A protein surface rich in carboxylates is comfortable in water, and a binder must repay the cost of displacing that water with hydrogen bonds, complementary charge or buried nonpolar area. That is the problem posed by the target here, an antirestriction protein with an acidic sequence.

The target sequence, which may be one domain of the protein, is: MSTLSTAVRPRVWIGCLACYNGGTLRGDWYDADIANLVTPEDLHGRATGHEELWVFDHENFHGTLDGECSPHEAAEIAEALADLSDDETGAFAAWAEVFGGQSDRADWVEKFRDDYRGFHDNEADFAREWFEETSDPEEVARLTVWPFRDIDWESASHELFTGGFLAERAPGGIYVFHAC

The starting design, a 63-residue minibinder, is: MLEVGETYKLRYRSRFSPQTVSADRLRFLYVKEGDNPRLAFIDHRGREREFPVEHVESIEPLR

Structure prediction before any mutation:
Amino acid sequence: MSTLSTAVRPRVWIGCLACYNGGTLRGDWYDADIANLVTPEDLHGRATGHEELWVFDHENFHGTLDGECSPHEAAEIAEALADLSDDETGAFAAWAEVFGGQSDRADWVEKFRDDYRGFHDNEADFAREWFEETSDPEEVARLTVWPFRDIDWESASHELFTGGFLAERAPGGIYVFHAC
Amino acid sequence: MLEVGETYKLRYRSRFSPQTVSADRLRFLYVKEGDNPRLAFIDHRGREREFPVEHVESIEPLR
């Protein structure tokens, strides 16, 4: 059973590099999760000495893939997207743009989940929630008592976002990552 | 049953649609156990290929 609808599934146009270098576009569209299984013989419909395939175009990667790539790279991202929930997809794309170059694509989902701290309305909202999650219950209870009920969480958040947290803009809020 | 070192033709279906590809001249290596078991082969170009068992439609020996 598919985790993505058929209308939004990741797809790639895979072409033969040797044909491309010779001035001919030979290729076709495939679901991205099988991209690494396509062979030169599939594209040519017969035996060939051409060996190397390339992704020249793609769709429905939700911003996780930019430009051309190998079929293996596309298939890895497609498998990652299939393992994510719908509400993780935008955050994962934002994470990949900033941090993806620092690790192999096979590790992206694990590292994303290690870094990701959720979607929040704004930095102040995150700072308050983070304090509540990480502080002793007695300290959290003090938030209802003057003067701590009047904390300027926007100002407090600046230290978090200069110290190891990153906020990326999202529709209606921010994605927060903790990358040390 | 699959025999290690023997060569097979495999038909594999996308997780997203009925689209399939066929891959032949696959030399069987092992089953990768786990929550999502995979069949491991070496293709004729020497690359290791893994196929989730769930999406394998057929496997036939080659001669």
């Amino acid at each position: 059973m598919s985790t993505l609808s058929t209308a939004v599934r990741p797809r790639v146009w895979i072409g033969c590099l040797a044909c491309y270098n010779g001035g001919t576009l030979r290729g076709d569209w495939y679901d991205a999760d099988i991209a690494n299984l396509v062979t030169p013989e599939d594209l040519h419909g017969r035996a060939t000495g051409h060996e190397e395939l390339w992704v020249f175009d793609h769709e429905n990667f939700h911003g996780t893939l930019d430009g051309e790539c190998s079929p293996h790279e596309a298939a890895e991202i497609a498998e990652a997207l299939a393992d994510l929930s719908d509400d993780e997809t935008g955050a994962f794309a934002a994470w990949a743009e900033v941090f993806g170059g620092q690790s192999d694509r096979a590790d992206w989902v694990e590292k994303f989940r290690d870094d990701y701290r959720g979607f929040h309305d704004n930095e102040a909202d995150f700072a308050r929630e983070w304090f509540e999650e990480t502080s002793d219950p007695e300290e959290v209870a003090r938030l209802t008592v003057w003067p701590f009920r009047d904390i300027d969480w926007e100002s407090a958040s600046h230290e978090l976002f200069t110290g190891g947290f990153l906020a990326e803009r999202a529709p209606g809020g921010i994605y927060v990552f903790h990358a040390c | 049953m699959l025999e290690v070192g023997e060569t097979y033709k495999l038909r594999y279906r996308s997780r997203f649609s009925p689209q399939t590809v066929s891959a032949d001249r696959l030399r069987f290596l092992y089953v990768k156990e786990g929550d999502n078991p995979r069949l491991a082969f070496i293709d004729h170009r020497g690359r290791e290929r893994e196929f989730p068992v769930e999406h394998v439609e057929s496997i036939e020996p080659l001669r």

Every statement about binding rests on a computed assessment of the interface, so neither structures nor outcomes are measured. The starting design cannot be placed on the target with confidence. All mutations are in the binder, each round is built on and compared with the best design so far, and mutations are kept only where stated.

## Round 1: Position 16

The binder receives serine in place of Phe16, a loop residue with no assignable contacts yet. Predicted affinity is lower. The binding mode remains undefined, so the cost of losing the aromatic ring cannot be traced to a partner.

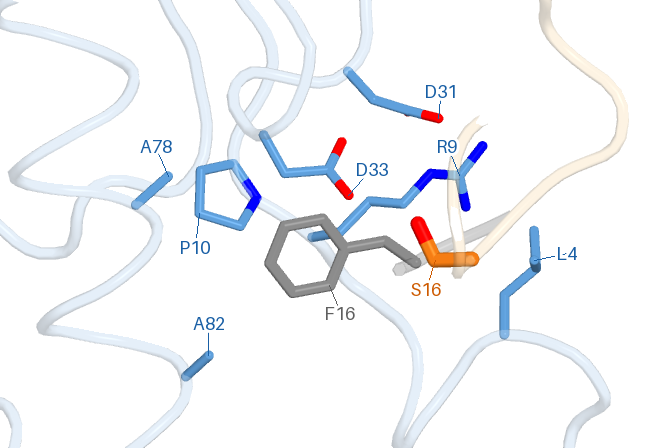
Serine in place of Phe16, with the old side chain gray, the new one orange and target residues, including Leu4, Arg9 and Asp33, blue. Dashes in these pictures mark polar contacts in a single prediction; the discussion ignores those that don't recur across predictions.

## Round 2: Position 47

Methionine in place of Arg47 removes a positive charge from the binder's fifth strand, where contacts are likewise unknown. The variant has lower predicted affinity. It finds no reliable placement either, and weaker attraction to an acidic target is only a possible explanation.

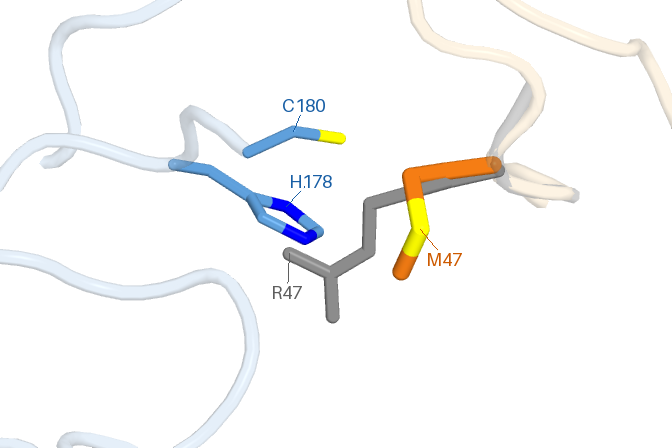
Methionine in place of Arg47 near target His178 and Cys180, with the old binder laid onto the new pose.

## Round 3: Position 45

This round tests histidine in place of Arg45, a loop residue without an established partner. Predicted affinity is essentially unchanged. With the complex still undefined, this says little about the position.

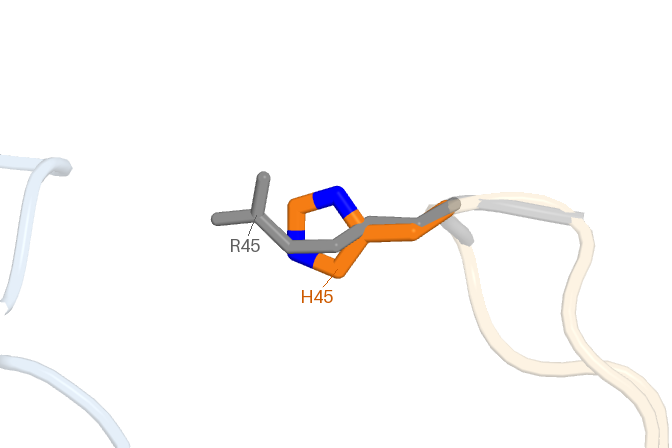
Histidine in place of Arg45, with the old binder laid onto the new pose and no target residue close enough to draw.

## Round 4: Position 18

Another loop residue without known contacts is exchanged, with aspartate in place of Pro18. Predicted affinity is much higher, and this becomes the best design so far.

The binder now has a defined pose, yet Asp18 makes no persistent contact with the target. The benefit is probably indirect: removing proline's ring may free the loop to present its other residues to the target.

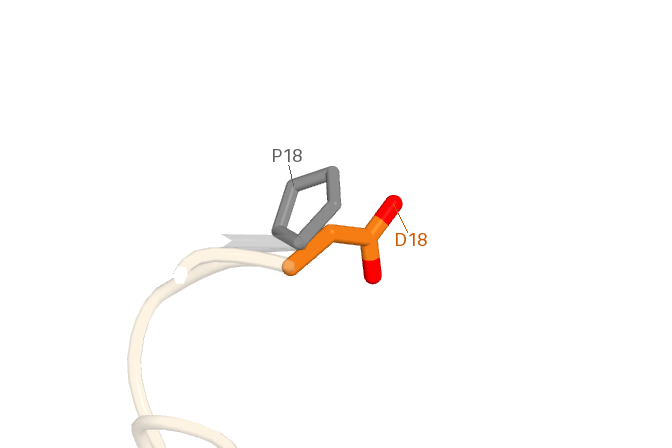
Aspartate in place of Pro18, with no target residue close enough to draw.

## Round 5: Position 51

Isoleucine is put in place of Phe51, which rests against target Leu37 from the fifth strand. The result is a much lower predicted affinity, and the defined pose disappears. Both side chains are hydrophobic, so shape probably matters: isoleucine may fail to reproduce the ring's packing against Leu37 or within the binder.

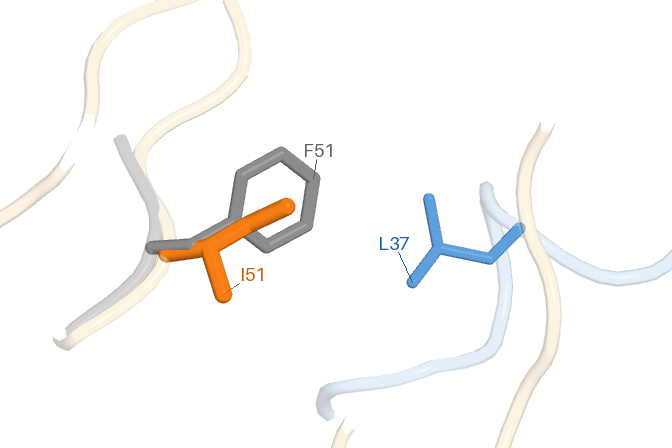
Isoleucine in place of Phe51 beside target Leu37, with the variant laid onto the earlier design's pose.

## Round 6: Position 16

The mutation is valine in place of Phe16, whose ring now lies against target Leu4, Arg9, Pro10, Asp31, Asp33, Ala78 and Ala82. Predicted affinity is far lower. No dependable placement survives, plausibly because valine, short and branched close to the backbone, cannot reach across this patch.

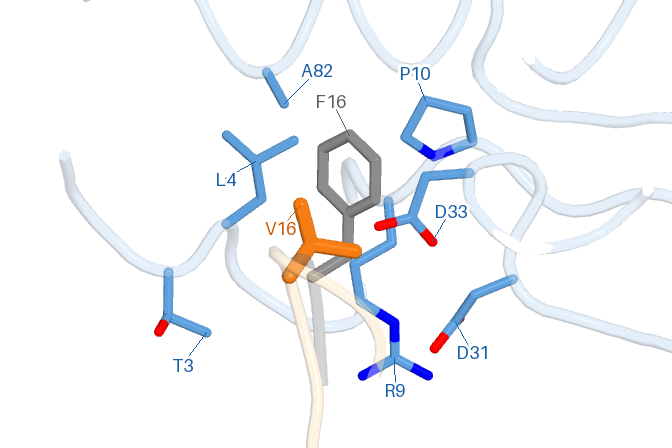
Valine in place of Phe16, with target residues including Leu4, Arg9, Pro10 and Ala82.

## Round 7: Positions 12 and 16

Leucine in place of Tyr12 is combined with leucine in place of Phe16. Tyr12, on the first strand, contacts target Ile34 and Leu37, while Phe16 covers the patch just described. Together they give a much higher predicted affinity, and both join Asp18 in the best design so far.

The pose shifts. Leu12 retains the Leu37 contact, and Leu16 nestles against target Leu4, Arg9 and Asp33, forming a backbone-to-backbone hydrogen bond with Leu4. Binder Arg15 gives up its salt bridge to target Glu79 and its contacts with Ala82. In exchange, binder Ser14 meets target Ile34, Gln19 hydrogen-bonds to the backbone of target Trp29, and Val21 meets target Tyr30. The smaller side chains may let the binder seat more closely, though neither mutation can be credited alone.

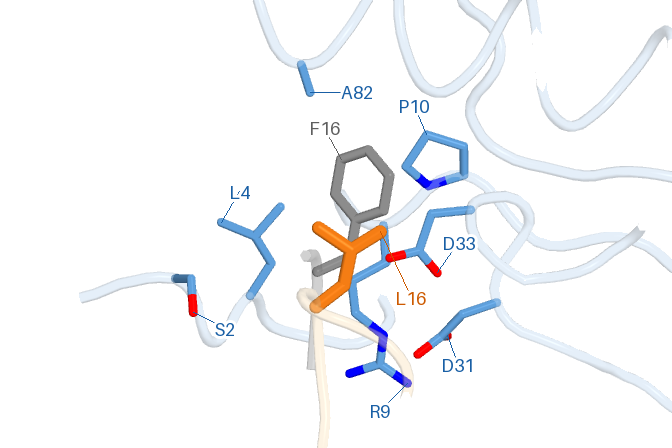
Leucine in place of Phe16, with target residues including Leu4, Arg9 and Asp33.

## Round 8: Positions 21 and 45

The variant carries methionine in place of Val21 and lysine in place of Arg45. Val21, on the second strand, sits against target Tyr30, Ile34, Leu37 and Asp42. Arg45 forms salt bridges with target Glu41 and Glu51 and hydrogen bonds to the backbone of Thr48 and His50.

Predicted affinity is much lower, and the binder can no longer be placed reliably. Methionine may be too long for the space valine fills, and lysine offers fewer hydrogen-bond donors than arginine, but this round cannot separate the effects.

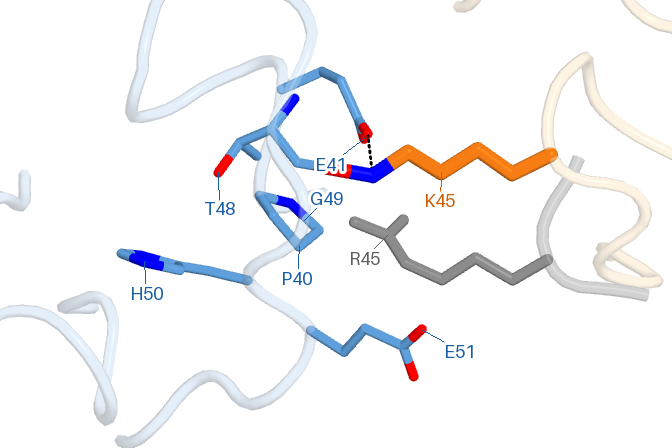
Lysine in place of Arg45, with target residues including Glu41, Thr48, His50 and Glu51.

## Round 9: Position 13

The first strand takes asparagine in place of Arg13, which only grazes target Ile34. Predicted affinity holds level. Asparagine makes the same glancing contact, suggesting that neither length nor charge matters much here.

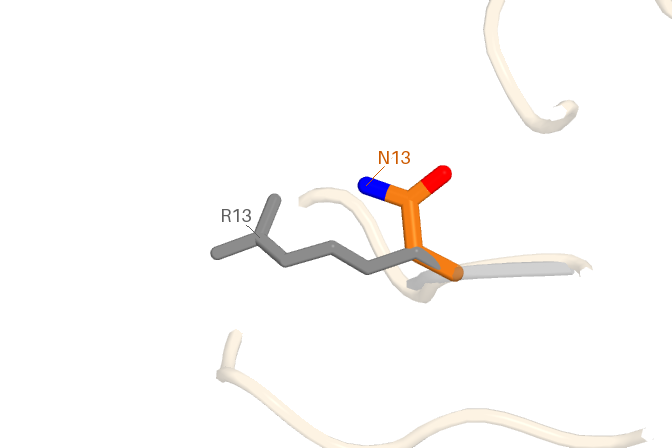
Asparagine in place of Arg13, with no target residue close enough to draw.

## Round 10: Position 52

Valine goes in place of Pro52, another fifth-strand residue lying against target Leu37. Predicted affinity comes out lower. Val52 has no lasting target contact, binder His44 loses its hydrogen bond to target Glu41, and binder His55 leaves target Ile34. A new salt bridge from binder Arg25 to Glu41 does not compensate. Proline probably both covers Leu37 and holds the local backbone in shape.

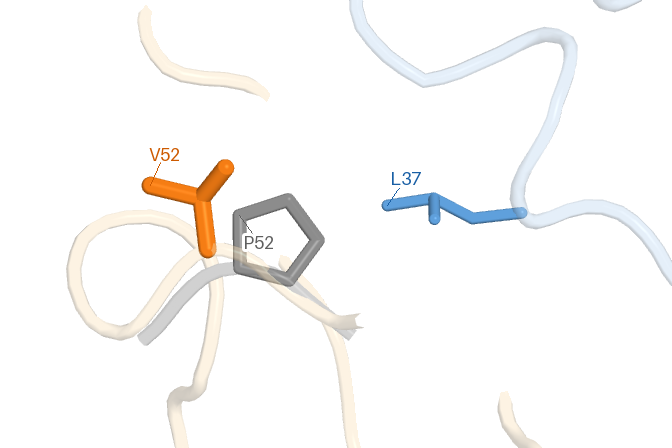
Valine in place of Pro52 beside target Leu37.

## Round 11: Positions 15 and 16

Lysine in place of Arg15 accompanies tyrosine in place of Leu16. The backbone of Arg15 hydrogen-bonds to target Asp33, and Leu16 engages Leu4, Arg9 and Asp33. There is no appreciable change in predicted affinity.

Lys15 keeps the backbone bond. Tyr16 still lies against Arg9 and Asp33 but loses Leu4, and binder Ser17 slips off Arg9. Position 16 thus seems to tolerate a large side chain even without the Leu4 bond.

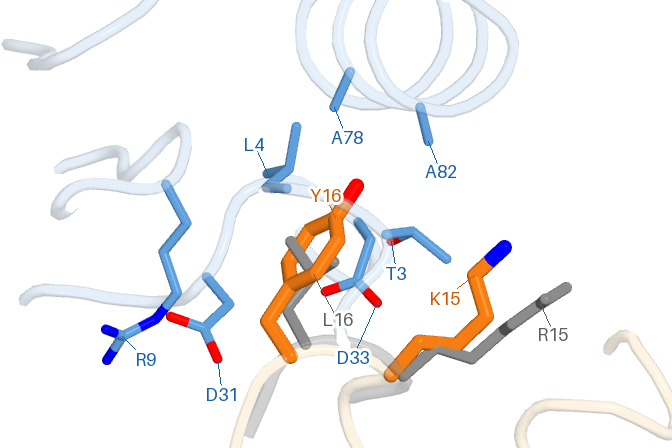
Tyrosine in place of Leu16 and lysine in place of Arg15, with target residues including Leu4, Arg9 and Asp33.

## Round 12: Position 45

Phenylalanine in place of Arg45 alters the residue that bridges target Glu41 and Glu51. Predicted affinity stays about the same.

The ring settles against target Gly49 and Glu51, binder Arg25 picks up a salt bridge to Glu41, and binder Val21 loses touch with Leu37. Arginine's polar network is evidently replaceable, perhaps because exposed salt bridges gain little over hydration, or because the new contacts make up the difference.

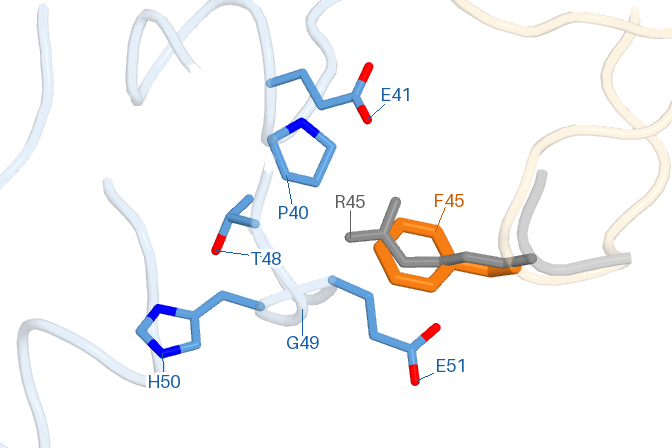
Phenylalanine in place of Arg45, with target residues including Glu41, Gly49 and Glu51.

## Round 13: Position 17

Threonine in place of Ser17 adds a methyl group to a loop residue that touches target Arg9 and hydrogen-bonds to Asp31. Predicted affinity is lower. Both interactions persist, so the contacts do not explain the loss; branching may strain the loop.

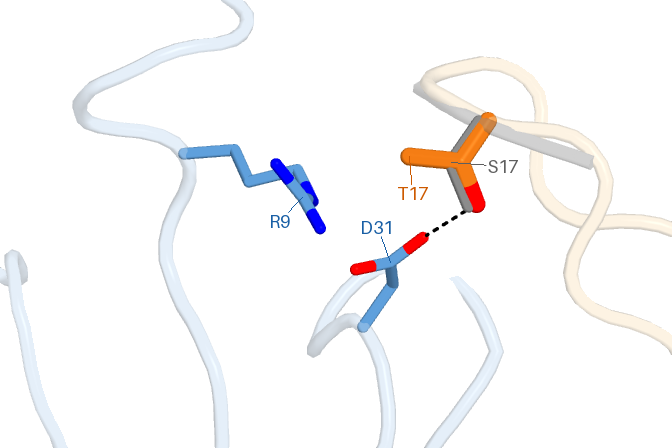
Threonine in place of Ser17, with target Arg9 and Asp31.

## Round 14: Positions 15 and 19

This round pairs serine in place of Arg15 with alanine in place of Gln19. Arg15 bonds to target Asp33 through its backbone, while Gln19 hydrogen-bonds to the backbone of target Trp29 and Asp31 and lies along Tyr30 and Ile34. The pair leaves predicted affinity far lower.

Ser15 preserves the backbone bond, but Ala19 merely brushes Asp31 and Ile34. Binder His55 also leaves Asp33, while Arg25 gains a salt bridge to target Glu41. Losing the glutamine's amide and packing is the likelier cause, although the lost charge at position 15 may contribute.

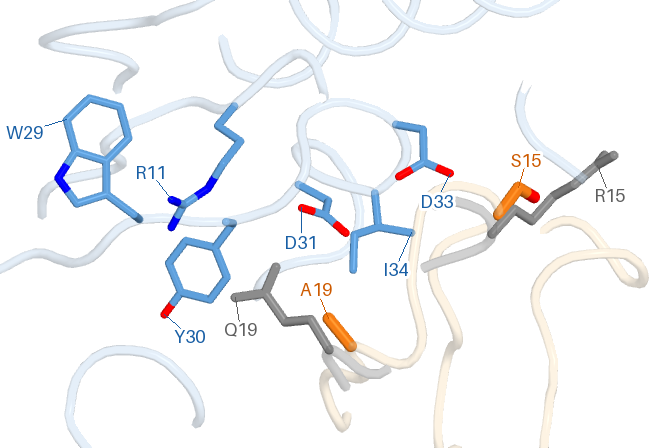
Alanine in place of Gln19 and serine in place of Arg15, with target residues including Trp29, Tyr30, Asp31, Asp33 and Ile34.

## Round 15: Position 22

The second strand receives threonine in place of Ser22, whose backbone hydrogen-bonds to target Thr39 and Asp42. Predicted affinity barely moves. Threonine retains those bonds and adds another to Asp42, which may be worth little more than the bond to water it displaces.

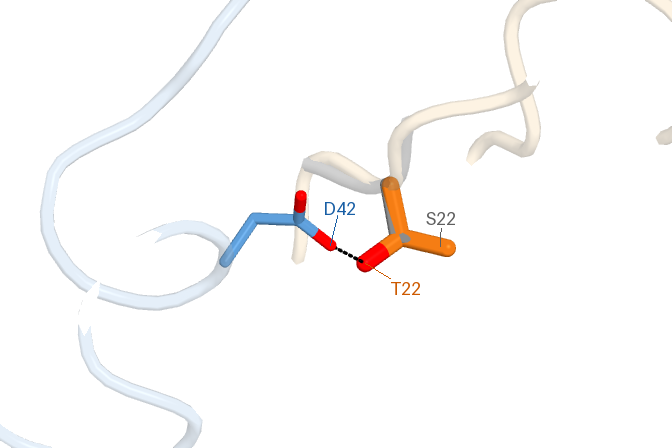
Threonine in place of Ser22 beside target Asp42.

## Round 16: Positions 15 and 53

Lysine in place of Arg15 returns, now with isoleucine in place of Val53. Arg15 makes its backbone bond to target Asp33, and Val53, in a loop, has no regular partner. The variant is comparable in predicted affinity. The bond remains and Ile53 also stays clear of the target, as befits conservative changes to side chains that do little at the interface.

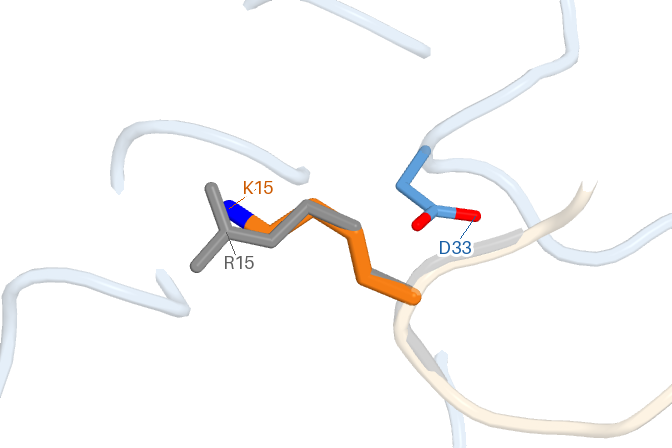
Lysine in place of Arg15 beside target Asp33.

## Round 17: Positions 17 and 45

The mutations are tyrosine in place of Ser17, which contacts target Arg9 and Asp31, and leucine in place of Arg45, the partner of Glu41 and Glu51. Predicted affinity is much lower, and the pose becomes uncertain. Since position 45 accepts phenylalanine while position 17 suffers even from threonine, crowding by tyrosine is the stronger suspect, though leucine may share the blame.

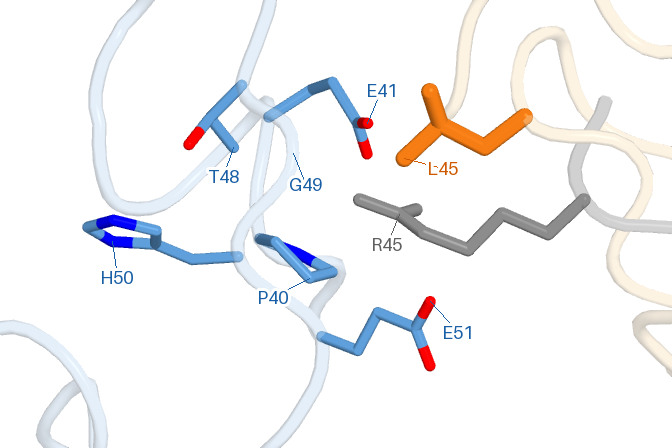
Leucine in place of Arg45, with target residues including Glu41 and Glu51.

## Round 18: Positions 16 and 45

Serine in place of Leu16 is tested with lysine in place of Arg45, changing the residues that engage target Leu4, Arg9 and Asp33 and target Glu41, Thr48, His50 and Glu51, respectively. The combination has lower predicted affinity.

Ser16 only skims target Met1, Arg9, Asp31 and Asp33, and binder Ser17 loses Arg9. Lys45 retains only Glu51, while binder Arg25 takes up Glu41. Too little bulk at position 16 would agree with rounds 1 and 6, but the lysine's share is unresolved.

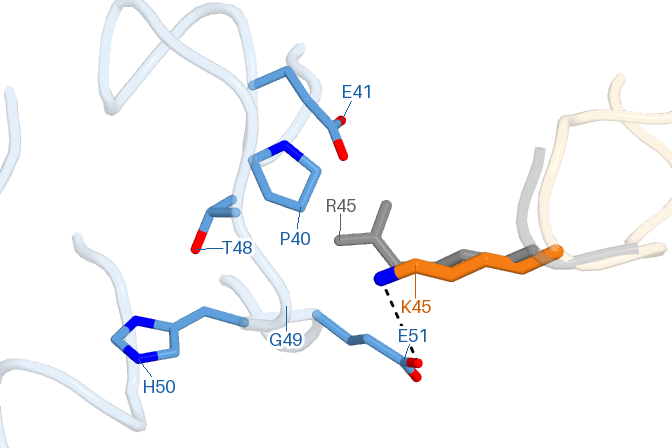
Lysine in place of Arg45, with target residues including Glu41 and Glu51.

## The resulting design

The best design overall is that of round 7, carrying Leu12, Leu16 and Asp18. Its modelled interface is confident, and its predicted affinity is far higher than the starting design's.

Its sequence is: MLEVGETYKLRLRSRLSDQTVSADRLRFLYVKEGDNPRLAFIDHRGREREFPVEHVESIEPLR

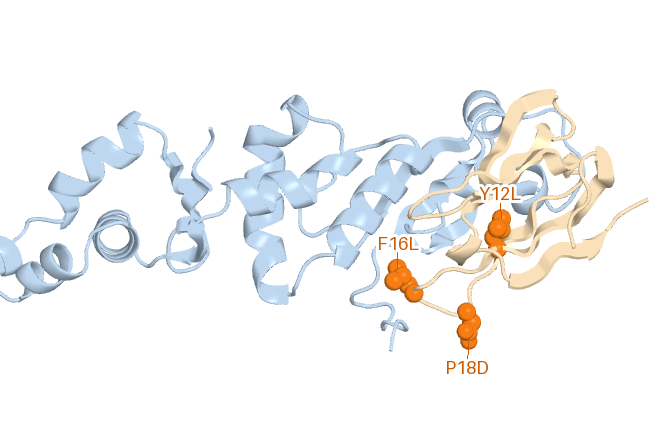
The whole final complex, with the target pale blue, the binder pale orange and side chains that differ from the start as orange spheres.

## What the target asks of a binder

The predictions favor close coverage of the target's nonpolar Tyr30, Ile34 and Leu37. Binder Leu12, Val21, Phe51, Pro52 and His55 converge on Leu37, with the aromatic ring at 51 and proline at 52 preferred to the branched replacements tried. Valine at 21 is the safer choice, although methionine is tested only in a pair.

They also favor a binder loop that hydrogen-bonds along target Trp29 to Asp33, using Ser14, the backbone of residue 15, a small serine at 17 and the long amide of Gln19. Position 16 suits leucine or a comparably substantial side chain, and position 18 suits aspartate over proline. Small residues at 16 or 19 and added bulk at 17 are best avoided, with the caveat that some of this evidence comes from paired mutations.

Binder Ser22, His44, Arg45 and Arg47 meet the acidic region of target Glu41, Asp42 and Glu51. Here threonine serves equally at 22 and phenylalanine at 45, so despite the target's charge, the predictions favor preserving loop shape and nonpolar fit over accumulating polar bonds.